Engineer: The target is a PemK/MazF family toxin from an Enterobacterales type II toxin-antitoxin system. The site spans helices, strands and loops, and the binder is a nanobody.

Toxin sequence: MAINFNPLPAAGDIVWCHFPQHEELGQPGPKPRPGLILNAFPALQAVLIAYGTSQKTGPGQVYPGEFVIDEQLDTAGLCRPIKFDLNKIEKLPFTADWFQIAPGFEKKRPLPKMGVLPPAFVSVMRSAWQNRT

Starting nanobody: EVQLVESGGRLVRTGGSLRLSCAASGLTDDDALMSWFRQAPGKEREVVADILEFLGLTWHADFVKGRFTISRDNAKNTVYLQMNSLKPEDTAVYYCARRGIGRSSGARHWGQGTQVTVSS

The predicted pose of the binder on its target:
Amino acid sequence: MAINFNPLPAAGDIVWCHFPQHEELGQPGPKPRPGLILNAFPALQAVLIAYGTSQKTGPGQVYPGEFVIDEQLDTAGLCRPIKFDLNKIEKLPFTADWFQIAPGFEKKRPLPKMGVLPPAFVSVMRSAWQNRT
Amino acid sequence: EVQLVESGGRLVRTGGSLRLSCAASGLTDDDALMSWFRQAPGKEREVVADILEFLGLTWHADFVKGRFTISRDNAKNTVYLQMNSLKPEDTAVYYCARRGIGRSSGARHWGQGTQVTVSS
Repeated sequence: MAINFNPLPAAGDIVWCHFPQHEELGQPGPKPRPGLILNAFPALQAVLIAYGTSQKTGPGQVYPGEFVIDEQLDTAGLCRPIKFDLNKIEKLPFTADWFQIAPGFEKKRPLPKMGVLPPAFVSVMRSAWQNRT
Repeated sequence: EVQLVESGGRLVRTGGSLRLSCAASGLTDDDALMSWFRQAPGKEREVVADILEFLGLTWHADFVKGRFTISRDNAKNTVYLQMNSLKPEDTAVYYCARRGIGRSSGARHWGQGTQVTVSS
């Protein structure tokens, strides 16, 4: 019983996503996590999304293709530093099977969107993209 | 249906510059990258550069970094490859491609190719 979320997010949006585990790409992940929207496909009701994690965000733990948002967390809709891995990207249907309403938005705007990539991190994201493996 | 048409390939001298164009139409599929590939005689195709439609995300292979720059004109649905400091080893047929960036990242759509020849 998949419910479509509308409208689709824009590139640069951060959303609450059941990102699939590497071992089972056809199944939503067991818990929601932040994801960075890279593209949207209206004809397919789908999005291109990069994996986010709160783990291993410190110095020396950020590998090629990864970057960390550790400031302007309110703009990003984050409660802690998040590392986005641009080597881990999936195309997912923008439905309740794969996405979850962002915490605290159930009454106002029942959508998975948490926030946006802060402008201060655009250059860091672009550098990480250039260094993908 | 996706259609990709390359243009701009020609003969240039070593150290010269050239800009390739790829006009795209019918971009309604689920692939997100526009890419330049090249194929030299007797070699396999290799990716030269990628661009994702939004966020200004570009990637260049190490063998062209600092010399080639991929760019996009969204109003014209056209992708460019600016090629500077050309070397004889850059001689190849250059292809525009539309492809995904997930685990199945092979190109699904190709242009016809445009020949670039760099003379000594």

Analyst: Every structure and outcome here is computed, not measured. Numbering is sequential along each chain, not by an antibody scheme. Edited residues are the nanobody's, and the residues they touch are the toxin's.

Engineer: What does Phe54Trp + Ile101Leu do?

Analyst: Phe54 rests on toxin Ala11 and Asn39, and Ile101 on Leu48, Ile89 and Trp129. Predicted binding is reduced, so the starting design remains the current lead. Trp54 hydrogen-bonds to Asn39 but leaves Ala11, while Leu101 keeps the same partners. A poorer fit at either position could be responsible.

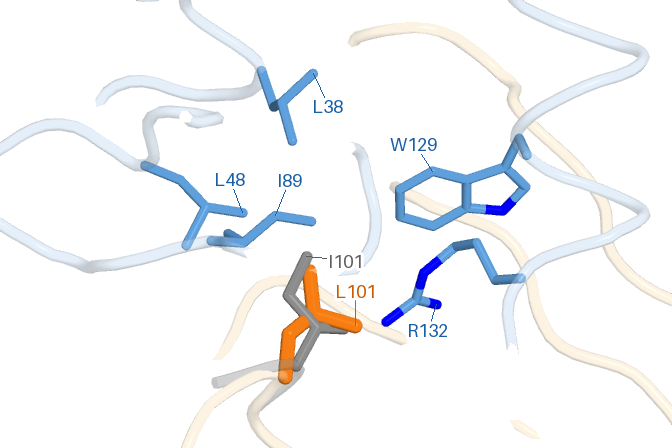
Ile101Leu near Leu48, Ile89 and Trp129, with the old side chain gray, the new orange and toxin residues blue. Only one of the repeated predictions is pictured each time, with dashes for its possible hydrogen bonds; a bond that most other predictions lack is treated as absent in the text.

Engineer: And Leu55Ile + Arg103Tyr?

Analyst: Leu55 nestles among toxin Ala11, Gly12, Leu38 and Met125, its backbone hydrogen-bonded to Arg126. Arg103 touches Leu25 and forms a salt bridge with Glu90. Predicted binding is far weaker, and no reliable pose emerges. Altered branching at 55 or the lost charge at 103 might explain it.

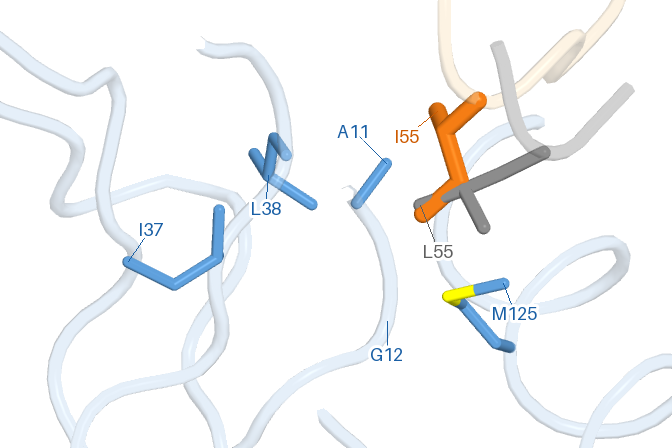
Leu55Ile beside toxin Ala11, Gly12, Leu38 and Met125.

Engineer: How about Phe54Asn + Gly102Arg?

Analyst: Phe54 lies against toxin Ala11 and Asn39, and Gly102 grazes Ile89. Predicted binding is improved, making this the current lead. Asn54 keeps Ala11 and hydrogen-bonds to Asn39, while Arg102 forms a salt bridge with Glu90. Pairing amide with amide and positive with negative could both help.

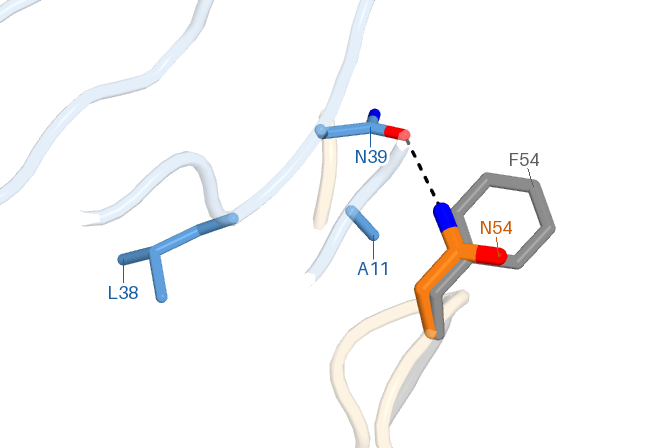
Phe54Asn beside toxin Ala11, Leu38 and Asn39.

Engineer: What about Asp30Asn + Thr58Tyr?

Analyst: Asp30 has a salt bridge with toxin Lys91, and Thr58 brushes Trp129 and Gln130. Predicted binding is essentially unchanged, so neither edit is kept. Asn30 holds Lys91 through packing and a backbone hydrogen bond, perhaps replacing the charge pair. Tyr58 stays peripheral, and nanobody His60 loses its backbone bond to toxin Gln130.

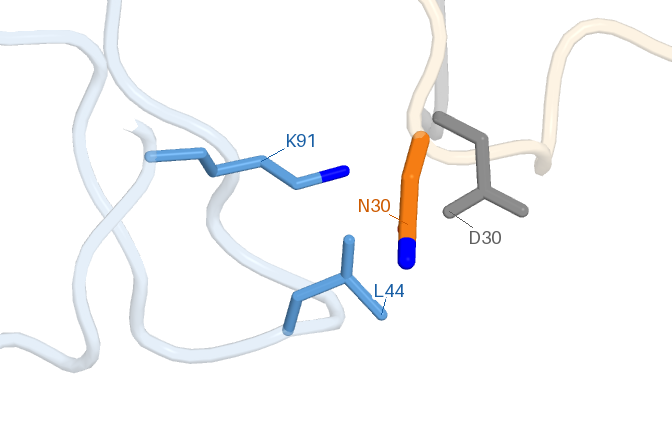
Asp30Asn beside toxin Leu44 and Lys91.

Engineer: How does Gly56Phe + Ile101Val + Ser104Gly fare?

Analyst: Gly56 skims toxin Arg126, Ile101 meets Ile89 and Trp129, and Ser104 has no stable partner. This design has weaker predicted binding. Val101 touches Leu48 and Ile89, its backbone bonding to Arg132, while Phe56 and Gly104 hold nothing steadily. Nanobody Asn54 leaves toxin Ala11, and nanobody Leu55 and His60 lose their backbone bonds, suggesting that the ring at 56 disturbs CDR2.

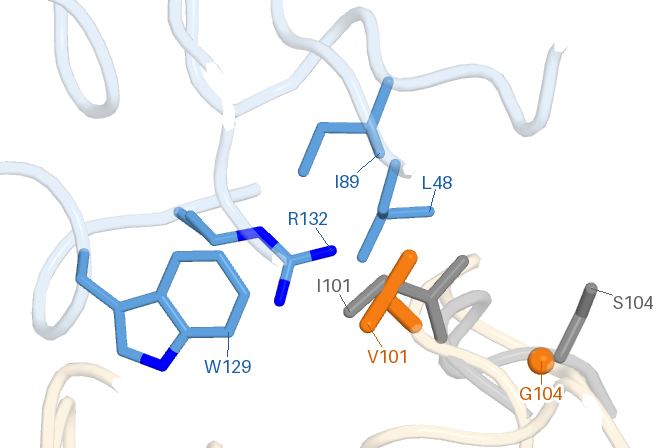
Ile101Val + Ser104Gly with toxin Leu48, Ile89, Trp129 and Arg132.

Engineer: And Asp31Pro + Glu53Gln + Gly56Phe?

Analyst: The old residues only brush toxin Phe41, Asn39 and Arg126, respectively. Predicted binding is greatly reduced. Without a dependable pose, contacts cannot say which edit matters.

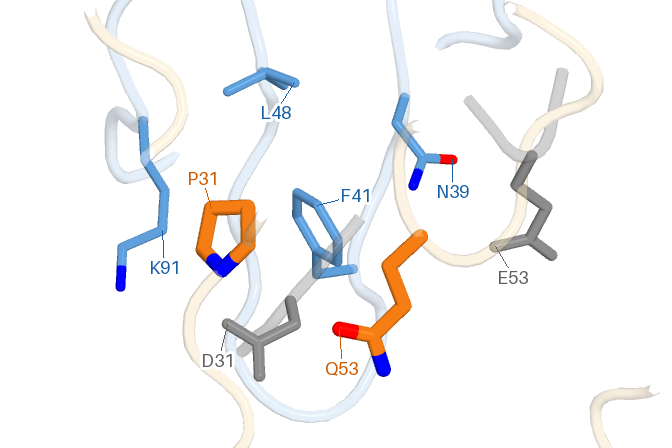
Asp31Pro + Glu53Gln with toxin Asn39, Phe41, Leu48 and Lys91.

Engineer: What about Asp31Pro + Glu53Gln?

Analyst: Again, Asp31 grazes toxin Phe41, and Glu53 grazes Asn39. Predicted binding is stronger, and this becomes the current lead. Pro31 sits against Leu48 and Lys91, and Gln53 hydrogen-bonds to Asn39. These gains apparently outweigh the nanobody's losses: Asp30's salt bridge, His60's backbone bond and Ile101's contact with toxin Trp129. The previous design differs only by Gly56Phe, which isolates that edit as harmful there.

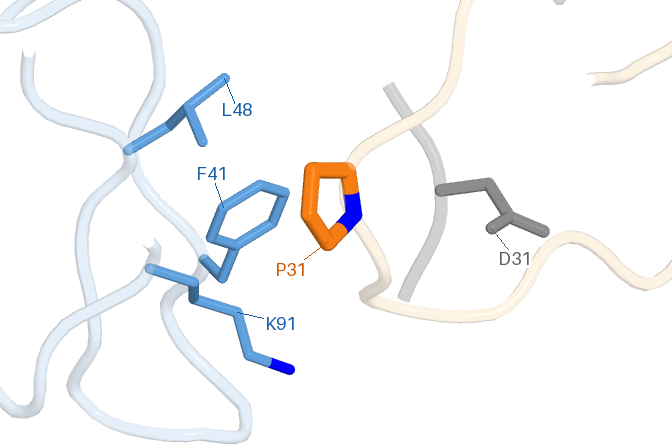
Asp31Pro beside toxin Phe41, Leu48 and Lys91.

Engineer: What happens with Gly56Phe + Ile101Val?

Analyst: Gly56 lightly touches toxin Arg126, while Ile101 lies on Leu48 and Ile89, its backbone bonded to Arg132. Predicted binding is much weaker, with no trustworthy placement. CDR2 may need glycine's small size or backbone freedom.

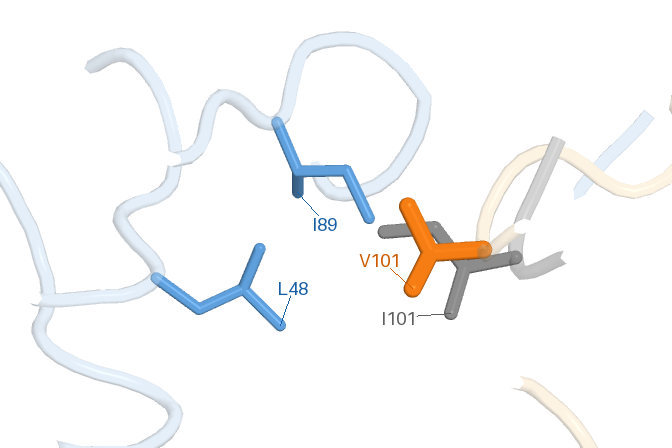
Ile101Val beside toxin Leu48 and Ile89.

Engineer: And Ala32Tyr + Gly56Phe + Ile101Val?

Analyst: Ala32 has no persistent contact now, and the other two start as before. Again predicted binding is far weaker than the current lead's, and the pose is uncertain. Adding tyrosine does not rescue the pair.

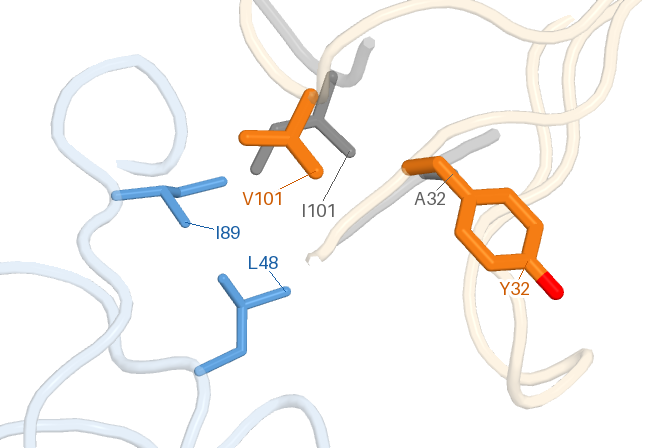
Ala32Tyr + Ile101Val with toxin Leu48 and Ile89.

Engineer: How about Asp29Gln + Leu55Gln + Arg103Lys?

Analyst: Asp29 meets toxin Phe41 and Ala43, Leu55 covers the patch around Leu38, and Arg103 grazes Thr133. Predicted binding is sharply reduced. Gln29 moves to Leu44, and Lys103 rests on Thr133. Gln55 touches Leu38 and Asn39 and bonds to Leu38's backbone, but abandons Ala11, Gly12, Met125 and Arg126. Nanobody Asn54 loses both partners, though nanobody Asp30 regains its salt bridge. A polar amide probably substitutes poorly for leucine on this hydrophobic patch.

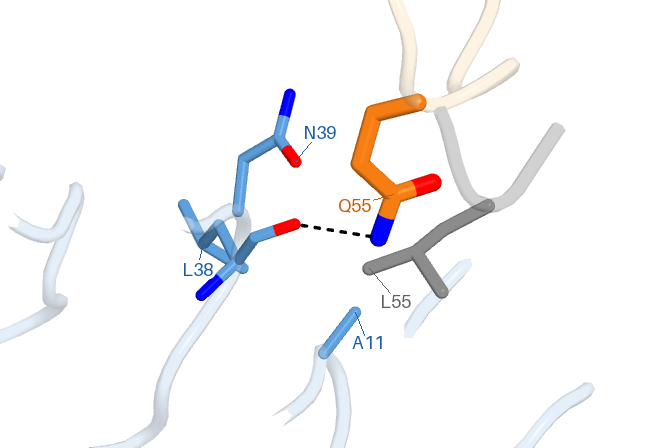
Leu55Gln with toxin Ala11, Leu38 and Asn39, the old binder overlaid on the new pose.

Engineer: What does Ile101Val + Ser104Gly + Gly106Pro do?

Analyst: Ile101 contacts toxin Leu48, Ile89 and Arg132, while the other two lack lasting partners. Predicted binding is improved, and all three edits enter the current lead. Val101 keeps those contacts, Gly104 and Pro106 stay unengaged, and nanobody Arg102 gains a hydrogen bond to toxin Ile89's backbone. A reshaped CDR3 may position that arginine better.

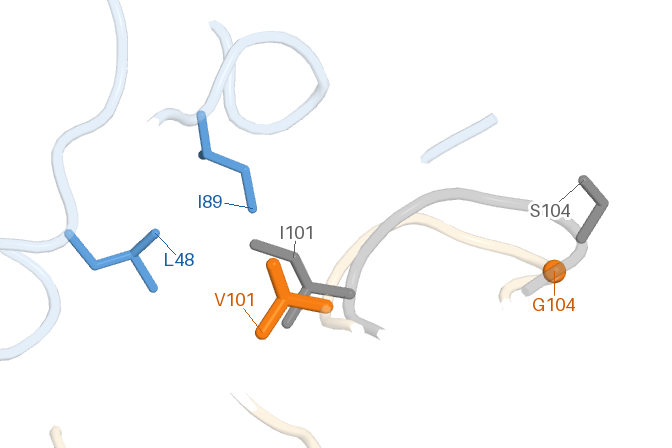
Ile101Val + Ser104Gly with toxin Leu48 and Ile89.

Engineer: And Pro31Tyr + Leu57Tyr?

Analyst: Pro31 now fits against toxin Phe41, Leu48 and Lys91, and Leu57 against Met125, Arg126 and Trp129. The result is much weaker predicted binding. Tyr57 keeps its partners and bonds to Val122's backbone, but Tyr31 merely brushes Phe41. Nanobody Asp29 and Gln53 lose hydrogen bonds, although nanobody Asn54 adds packing. Tyrosine may be too bulky at 31.

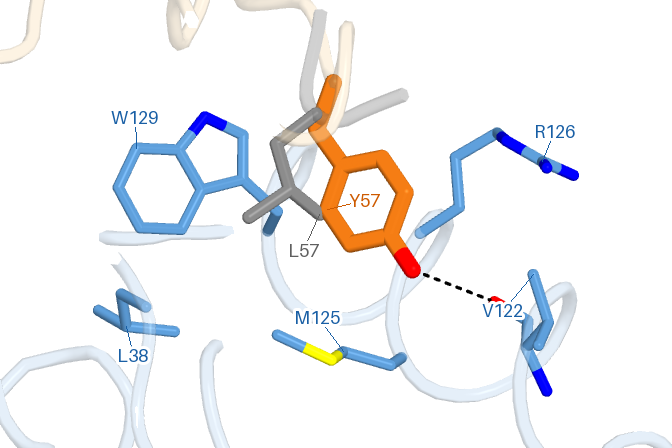
Leu57Tyr beside toxin Val122, Met125, Arg126 and Trp129.

Engineer: How does Pro31Ser + Gly104Ser + Ala107Val fare?

Analyst: Only Pro31 steadily engages the toxin, at Phe41, Leu48 and Lys91. Predicted binding is greatly reduced. Ser31 just grazes Phe41, the other two remain unengaged, and nanobody Arg102 loses its bond to toxin Ile89. Lost proline packing or a shifted CDR3 could account for it.

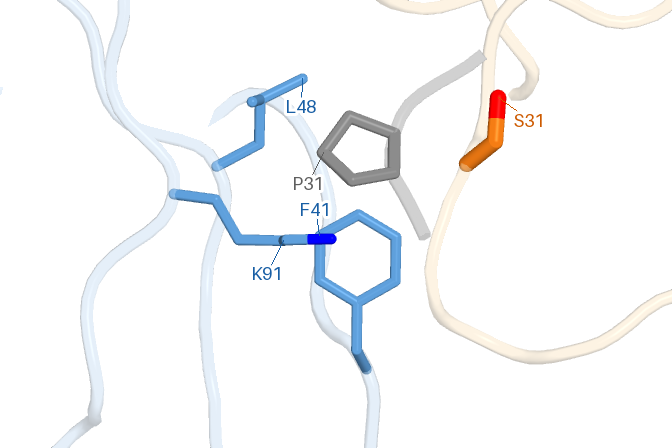
Pro31Ser beside toxin Phe41, Leu48 and Lys91.

Engineer: What about Pro31Gln + Leu52Val + Gly56Glu?

Analyst: Pro31 has those same partners, Leu52 touches toxin Trp129, and Gly56's backbone bonds to Arg126. Predicted binding comes out far weaker. Val52 retains Trp129, but Gln31 and Glu56 scarcely reach Phe41 and Arg126, respectively. Nanobody Asp29 and Gln53 also lose contacts. Replacing proline and glycine may alter both loops' shapes, and glutamate gains no salt bridge in return.

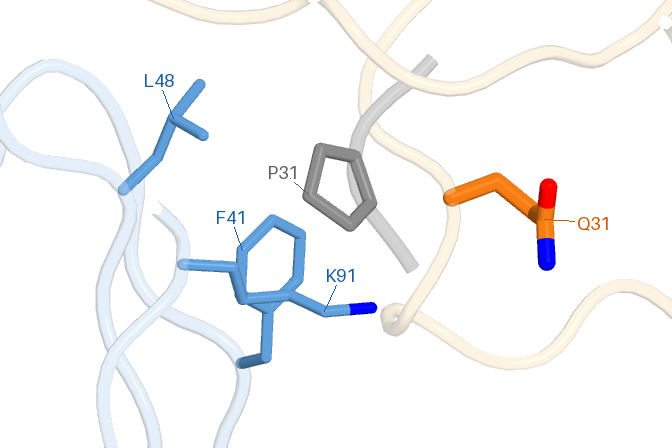
Pro31Gln beside toxin Phe41, Leu48 and Lys91.

Engineer: And Leu57Asp + Val101Thr?

Analyst: Leu57 lies along toxin Met125, Arg126 and Trp129, and Val101 contacts Leu48, Ile89 and Arg132. Predicted binding is heavily reduced, leaving no credible pose. Burying polar groups against these largely hydrophobic surfaces is probably costly.

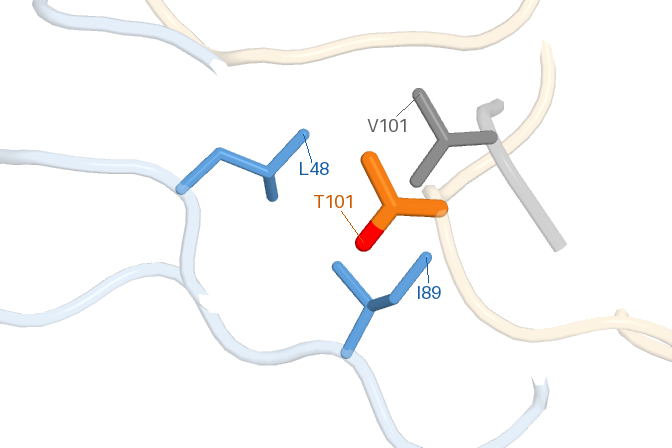
Val101Thr beside toxin Leu48 and Ile89.

Engineer: What happens with Asn54Ile + Leu55Asp?

Analyst: Asn54 touches toxin Ala11 and bonds to Asn39, while Leu55 covers Ala11, Gly12, Leu38 and Met125. Predicted binding is far weaker, and the placement is unresolved. Isoleucine's side chain cannot hydrogen-bond, and aspartate would put charge on a hydrophobic patch, so either could contribute.

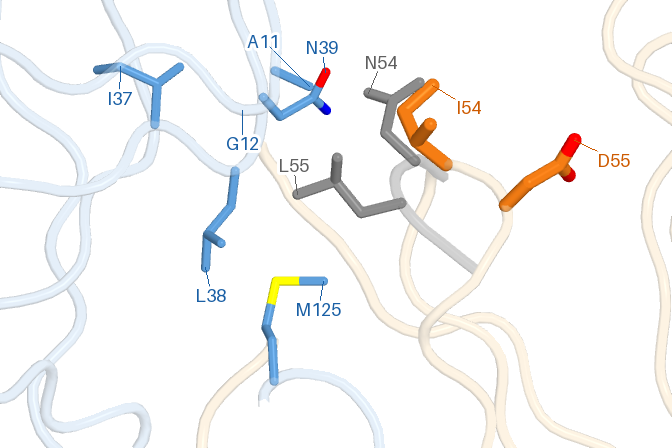
Asn54Ile + Leu55Asp overlaid on the earlier design's pose, with toxin Ala11, Leu38, Asn39 and Met125.

Engineer: Which design is best overall?

Analyst: The one carrying Asp31Pro + Glu53Gln + Phe54Asn + Ile101Val + Gly102Arg + Ser104Gly + Gly106Pro. Its predicted binding is far stronger than the starting design's, and its interface is confidently modelled.

Final nanobody: EVQLVESGGRLVRTGGSLRLSCAASGLTDDPALMSWFRQAPGKEREVVADILQNLGLTWHADFVKGRFTISRDNAKNTVYLQMNSLKPEDTAVYYCARRGVRRGSPARHWGQGTQVTVSS

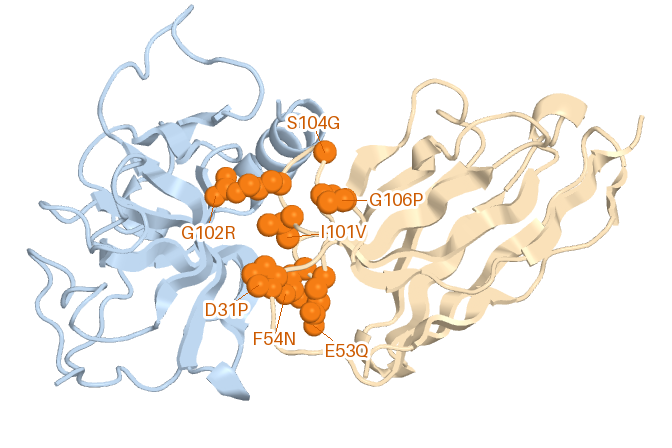
The final complex, with the toxin pale blue, the nanobody pale orange and side chains differing from the start as orange spheres.

Engineer: What does this target want from a binder?

Analyst: The predictions favor nonpolar, nonaromatic side chains at four nanobody positions: Pro31 against toxin Phe41, Leu48 and Lys91; Leu55 against Leu38 and Met125; Leu57 against Met125 and Trp129; and valine or isoleucine at 101 against Leu48 and Ile89. Around these, they favor amides at 53 and 54 for toxin Asn39, and arginine at 102 for toxin Glu90.

They also favor keeping glycine at 56, where phenylalanine is the clearest thing to avoid. Replacing nanobody Pro31 or Leu55, or putting aspartate at 57, looks unfavorable too, though that evidence comes only from combined edits.